Target, a cupin domain-containing protein from an unclassified Novosphingobium: MFEALGGDVLKVPVTGSAVLRGGGDWRPSDTPGFWVKPLVEDADAGVRTWLMKSDPGANSALHSHGEIEQIYVLEGQFSDAEASYGPGDFIVRAPGAPHLTTCEAGSLSLVIYSPDARSRA

Starting design, a 70-residue minibinder: NMAEEYAELLARNFKKAKTEEELRRLRIVAVHFAEHEPKDAEAFIKKLKDPELKKIFEEVKEEAERKRAQ

Predicted structure:
Amino acid sequence: MFEALGGDVLKVPVTGSAVLRGGGDWRPSDTPGFWVKPLVEDADAGVRTWLMKSDPGANSALHSHGEIEQIYVLEGQFSDAEASYGPGDFIVRAPGAPHLTTCEAGSLSLVIYSPDARSRA
Amino acid sequence: NMAEEYAELLARNFKKAKTEEELRRLRIVAVHFAEHEPKDAEAFIKKLKDPELKKIFEEVKEEAERKRAQ
């Protein structure tokens, strides 16, 4: 269970609905210039949803992960090998797909990580 | 491997690019890749058969080397 450390982070409720009001603190990620604000973190449900903010000029290292990554761009711009993305764009990254981002102007996005129930060779 | 897969993705997108802005953006991403994965970038260049792609990736490698020297 994530504690309310400088703001609440939701788990999937047992019943009904839960709301997270705006606010909360940005936390540094493992990559300089990238910041996260967790909205949902529930390991038992396999769900994590973050706001992600990049500083102008920030770049990620090449990485991959087994989760399906979905990204909705709210502000700014970032790029990868396939395209440049701006506000209103929605990106789905395949599980295991290597990716690296560059952020000339900085960006703000909603990022959702979901488990991949499929099997692929 | 992950770096080889990514280099292949870069190469495909260089071939698809239709505008100078797309090429400029791709070059920034590719240089960053080569800066942080220099051995994998070098290995990929040796495998390339397309002379246009080979030239592009050689230029990317040289730029990445200049940035690392700073």

All structures and binding effects below were computed rather than measured, so they may be mistaken.

## Variant 1: L9Y/R24P

Variant L9Y/R24P behaved in the predictions as a binder about equivalent to the starting design, its parent sequence. On binder helix 1, L9 lay against target A81 and E82; tyrosine kept both contacts and added a hydrogen bond to E82. On helix 2, proline removed the salt bridge from binder R24 to target E104. Binder R25 gained a hydrogen bond to the backbone of target A81, while binder Y6 and L10 lost touch with that residue. Gains and losses may have cancelled, and neither mutation was kept.

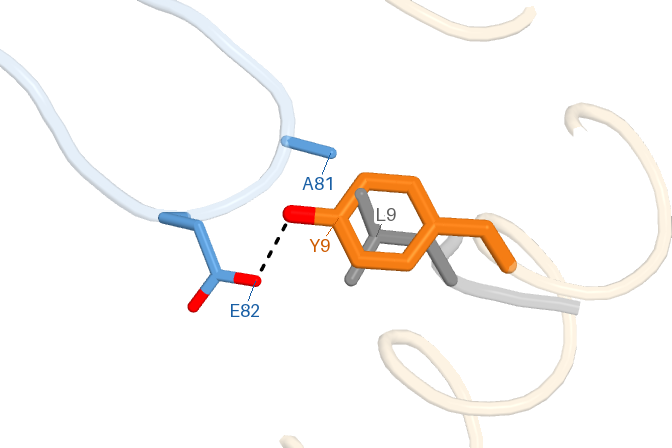
L9Y beside target A81 and E82, with the old side chain in gray, the new one in orange and target residues in blue. Each close-up shows one of several predicted models, with close polar atoms joined by dashes; some don't hold up in repeat predictions, and the text doesn't count them.

## Variant 2: Y6E/F33H

Y6E/F33H: a worse predicted binder than the parent sequence. Binder Y6, on helix 1, had nestled among target L62, A81, P98, H99 and L100, and binder F33 had reached L62 from helix 2. The variant could not be placed reliably on the target. A charge and a more polar ring probably suited this largely nonpolar patch poorly, though their effects could not be separated. Both were dropped.

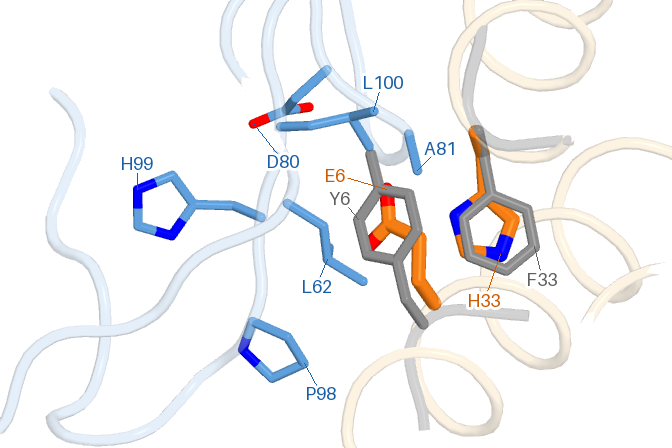
Y6E/F33H with target L62, A81, P98, H99 and L100.

## Variant 3: R25F/L26A

R25F/L26A greatly weakened predicted binding and was discarded. On binder helix 2, R25 had stretched along target S79, A83 and S84 and hydrogen-bonded to the D80 backbone, while binder L26 touched target A81. No dependable pose emerged for the variant. Phenylalanine cannot donate arginine's hydrogen bond and alanine lacks leucine's reach, so either mutation could have been responsible.

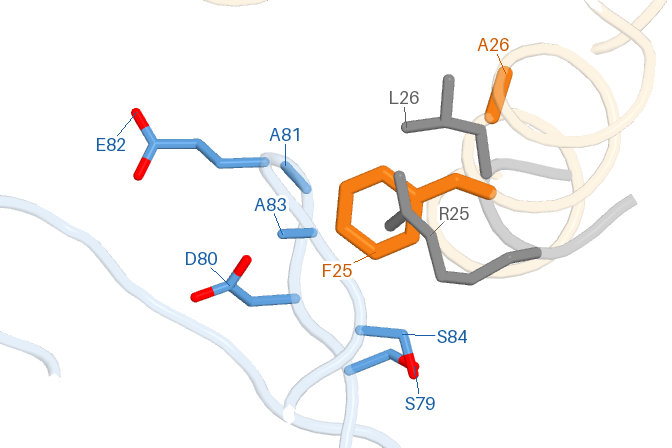
R25F/L26A, laid onto the parent's pose, with target S79 through S84.

## Variant 4: L9H/E37R

L9H/E37R was roughly binding-neutral in the predictions, and the parent sequence stayed. Binder H9 hydrogen-bonded to target E82 but gave up leucine's contact with A81. Binder loop position 37 only grazed target L62 with either charge. Elsewhere, binder R25 gained a hydrogen bond to the target A81 backbone, binder Y6 and L10 lost contact with A81, and binder M2 lost target S64. New polar contacts apparently offset lost packing.

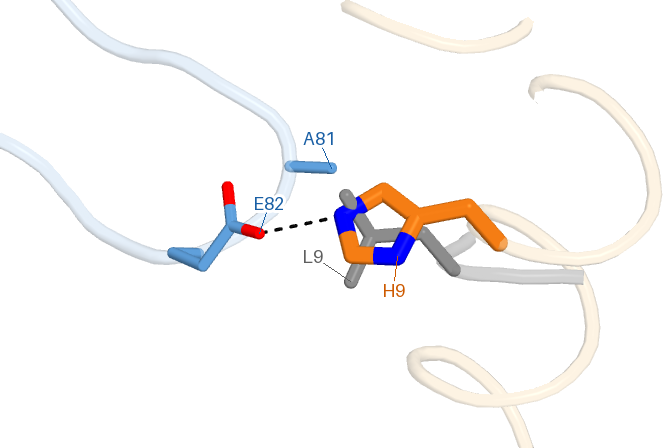
L9H next to target A81 and E82.

## Variant 5: Y6L

Substitution Y6L, in its predicted standing, about matched the parent sequence. Leucine retained target L62 and L100 but no longer reached A81, P98 or H99. Binder N13 also lost target A81, and binder F33 lost target L62. An aromatic ring therefore seemed dispensable at binder position 6, perhaps because a smaller hydrophobic side chain could still cover the target's leucines. The mutation was not adopted.

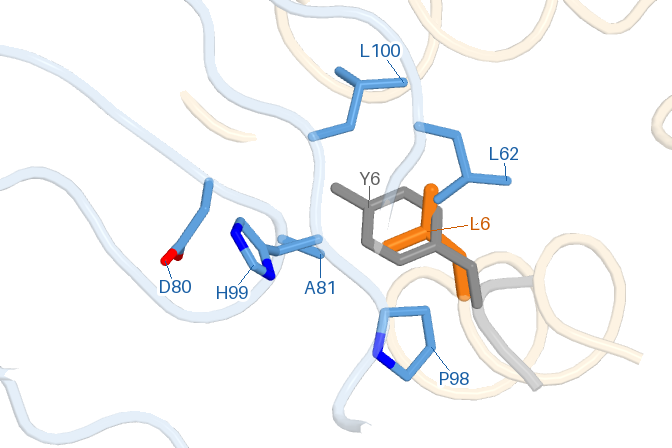
Y6L among target L62, A81, P98, H99 and L100.

## Variant 6: L9K

L9K, modelled against the target, was a regression from the parent sequence and was dropped. Binder L9 had rested on target A81 and E82, whereas the lysine variant's placement was uncertain. Lysine might have been expected to pair with E82, but a nearby opposite charge does not guarantee a useful salt bridge. A flexible, charged side chain may have been a poor substitute for leucine's packing.

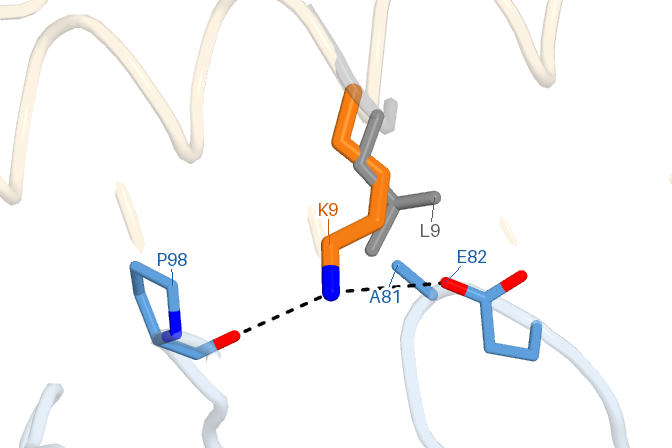
L9K with target A81, E82 and P98.

## Variant 7: E37Y

Variant E37Y behaved as a compromised binder in the predictions and was set aside. Binder E37 had only brushed target L62 from its loop, yet with tyrosine there the complex had no trustworthy arrangement. The parent's contacts did not explain the loss.

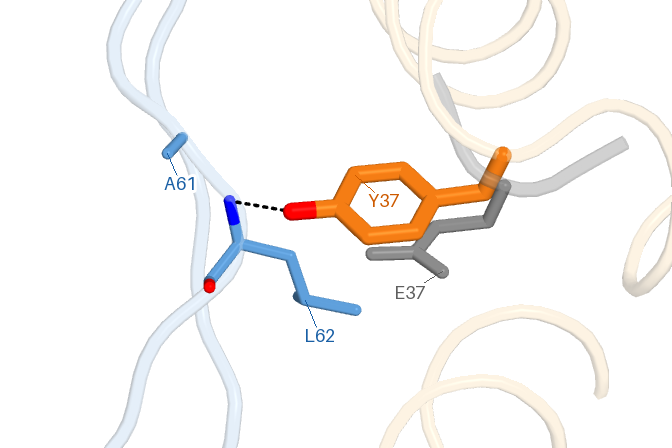
E37Y near target A61 and L62.

## Variant 8: Y6H/L26V

Y6H/L26V: a far worse binder by prediction. Binder Y6 had occupied the target patch around L62, P98 and L100, and both it and binder L26 had touched target A81. The variant's pose was too uncertain to read new contacts. Histidine may have been too polar for the patch, and valine is shorter than leucine and less favorable in a helix. Neither mutation was tested alone, and neither was kept.

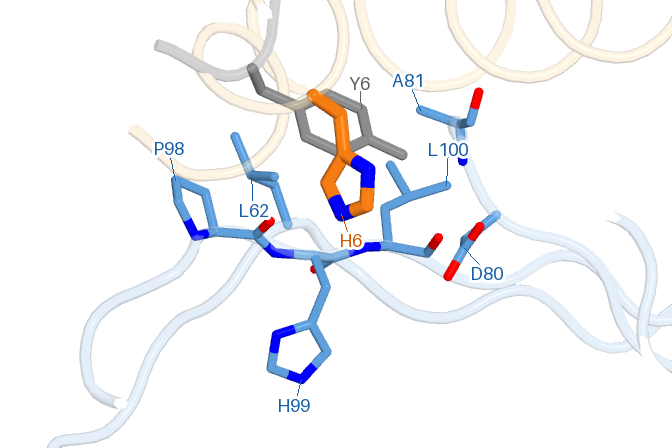
Y6H, laid onto the parent's pose, with target L62, A81, P98, H99 and L100.

## Variant 9: E37D

E37D left predicted binding essentially unchanged. Aspartate preserved the negative charge on the binder loop and, like glutamate, hardly met target L62. Shortening a side chain so little involved in the interface presumably cost little. The parent sequence was retained.

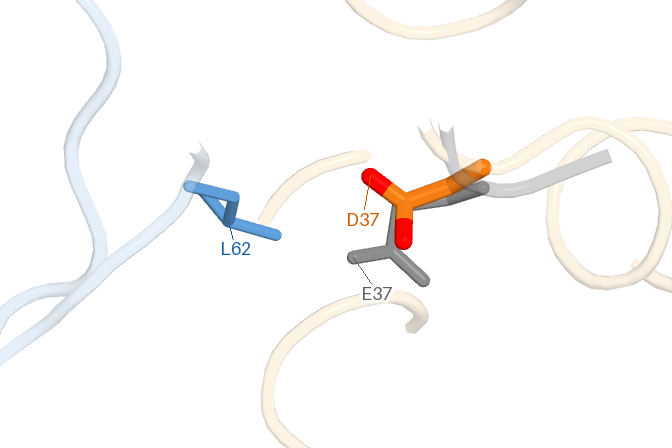
E37D beside target L62.

## Variant 10: H32N/E37V

H32N/E37V was computed to be about neutral for binding and was not carried forward. Binder H32, on helix 2, had contacted target N59, L100 and T102 and hydrogen-bonded to the S60 backbone. Asparagine stayed against N59 and bonded to T102 instead. Binder V37 made no lasting target contact, while binder Y6 gained a hydrogen bond to the target A81 backbone. The rearranged bonds may have compensated for the missing ring.

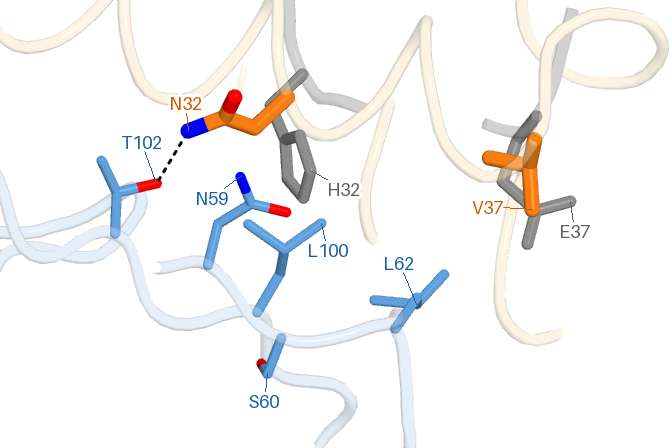
H32N/E37V with target N59, S60, L62, L100 and T102.

## Variant 11: H36Q

Substitution H36Q outperformed the parent sequence in predicted binding. Binder H36, at the end of helix 2, had made no consistent contact with the target. Glutamine hydrogen-bonded to the backbone of target S60 and L62 and lay against A61, while binder H32 switched its hydrogen bond from S60 to target N59. Glutamine's flexible arm ends in an amide that can both donate and accept hydrogen bonds, which probably suited the exposed backbone of this target loop. This variant became the parent sequence.

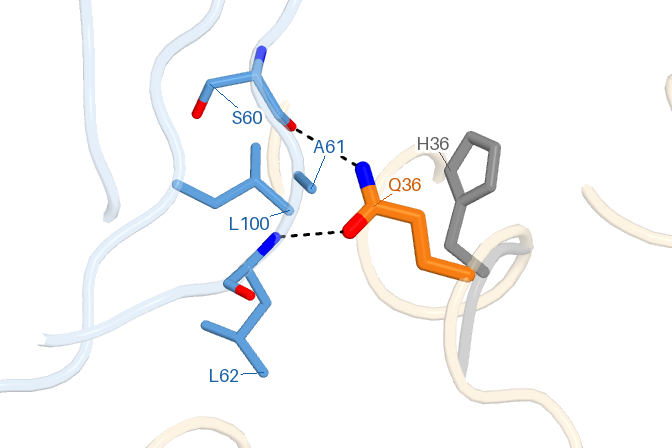
H36Q with target S60, A61, L62 and L100.

## Variant 12: L10S/Q36A

L10S/Q36A, modelled against the target: a large regression from the new parent sequence. Alanine removed the binder amide that had bonded to the backbone of target S60 and L62. Serine replaced a helix 1 leucine that had touched target A81. No reliable pose was found. The result was consistent with a valuable role for binder Q36, but the small, polar S10 could also have disturbed packing. Both mutations were rejected.

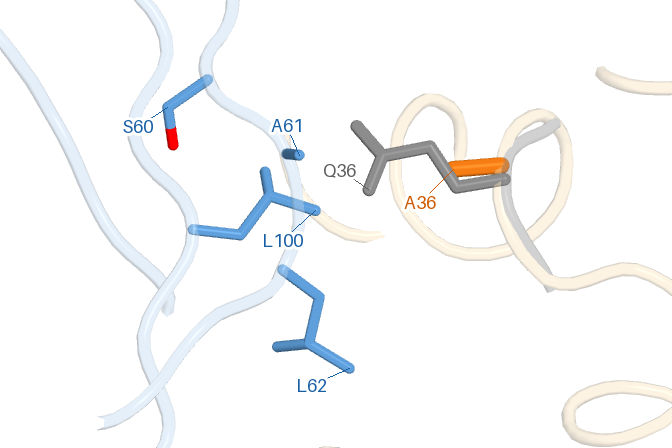
Q36A with target S60, A61, L62 and L100.

## Variant 13: L9W/L10I

Variant L9W/L10I behaved as a poorer predicted binder and was dropped. Binder W9 kept target A81 and E82, reached D80 and hydrogen-bonded to E82. Target E82 also gained a hydrogen bond from binder N13 and a salt bridge with binder K16, and binder Y6 bonded to the A81 backbone. However, binder I10 scarcely reached A81, where leucine had packed, and binder I28 lost target T102. The richer contacts did not account for the decline; strain from the bulky tryptophan or the beta-branched isoleucine was one possibility.

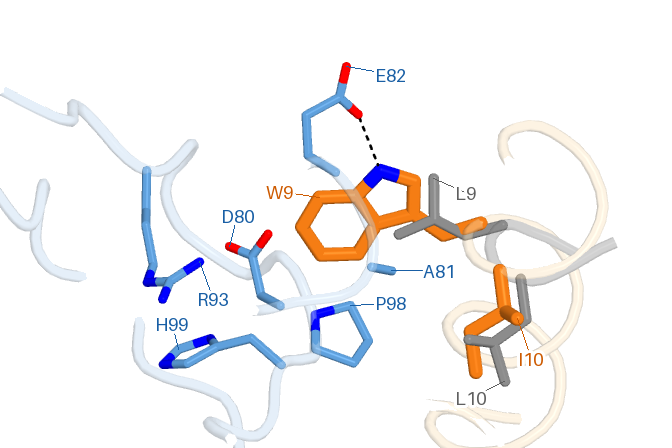
L9W/L10I with target D80, A81, E82, R93, P98 and H99.

## Variant 14: Y6F/E37H

Y6F/E37H: a better predicted binder. Binder F6 kept tyrosine's contacts with target L62, A81, P98, H99 and L100, giving up a hydrogen bond that Y6 had made to the L100 backbone in this parent. Binder H37 settled against target L62, which glutamate had merely skimmed. A less polar ring in the patch, extra cover for L62, or both could have helped, as neither mutation was isolated. Both joined H36Q in the parent sequence.

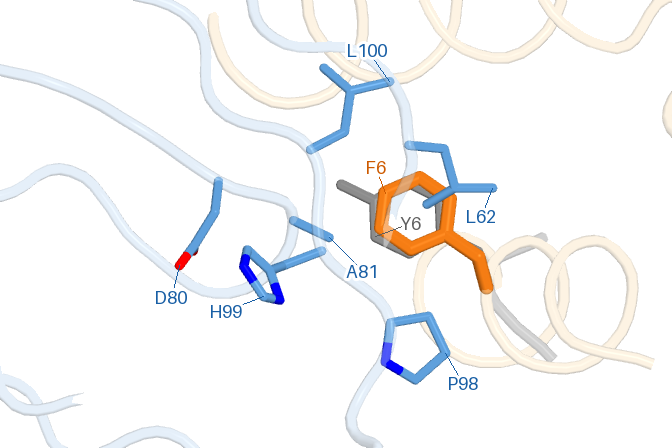
Y6F among target L62, A81, P98, H99 and L100.

## Variant 15: I28T

I28T strengthened predicted binding and was carried forward. On binder helix 2, I28 had leaned on target T102 and E104, whereas threonine only just reached T102. Binder R25 gained a hydrogen bond to the target A81 backbone and a contact with E82. Binder L10 and N13 lost their contacts with A81, including a hydrogen bond from N13 to its backbone. A smaller, more polar residue may have suited the polar T102/E104 surface or let the helix settle differently, but the contacts gave no clear explanation.

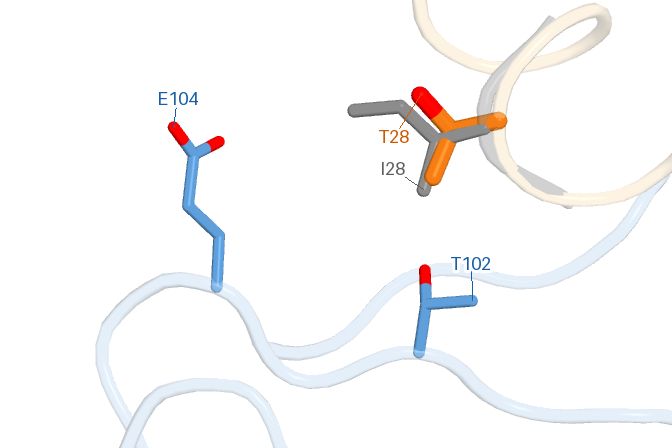
I28T beside target T102 and E104.

## Variant 16: E59D

E59D was approximately neutral for predicted binding and was not kept. Binder position 59, on helix 4, had no persistent target contact with either acid, which probably explained the lack of effect. Elsewhere, binder T28 came to rest on target T102, and binder R25 lost its contact with target E82.

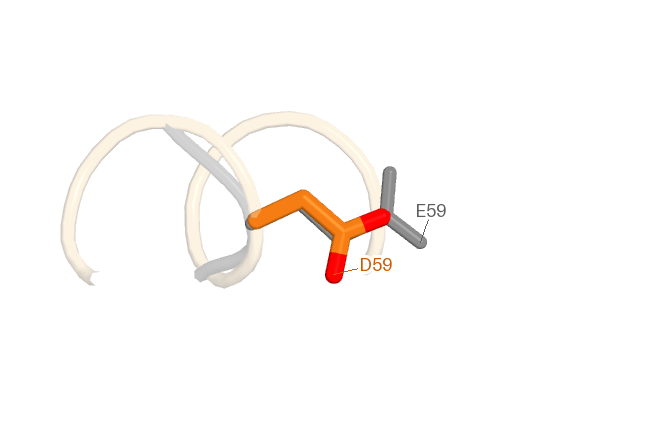
E59D on the binder, with no target residue close enough to be drawn.

## Final design

The best design carried Y6F/I28T/H36Q/E37H and was predicted to bind far better than the starting design, with a confidently modelled interface.

Final sequence: NMAEEFAELLARNFKKAKTEEELRRLRTVAVHFAEQHPKDAEAFIKKLKDPELKKIFEEVKEEAERKRAQ

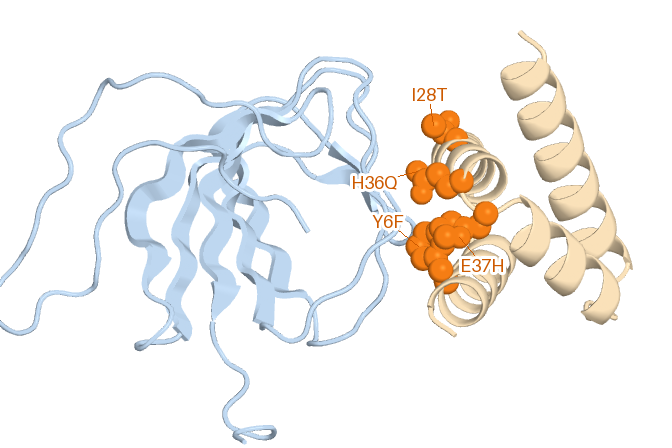
The whole final complex, with the target in pale blue, the binder in pale orange and side chains that differ from the start as orange spheres.

## What the predictions favored

The predictions favored a binder whose first two helices covered a mostly loop-built target surface. Binder position 6 called for a hydrophobic side chain against target L62 and L100: phenylalanine featured in the best design, and tyrosine and leucine were comparable with each other. Binder M2, F33 and H37 added cover around target L62, while binder L9, L26 and V29 gathered around target A81. Binder H32 lay across target N59, L100 and T102, although asparagine was tolerated in a double mutant.

The favored hydrogen bonds went to the target's backbone, from long polar side chains: binder Q36 to target S60 and L62, and binder R25 to target D80 and A81. At binder position 28, threonine was preferred to isoleucine despite touching the target less.

The predictions argued against lysine at binder position 9 and tyrosine at 37. They also disfavored paired mutations that put glutamate or histidine at 6, shortened L26, replaced L10, or removed R25 or Q36, although individual blame remained uncertain. Extra hydrogen bonds to target E82 never came with an improvement in predicted binding, so added contacts alone were a poor guide.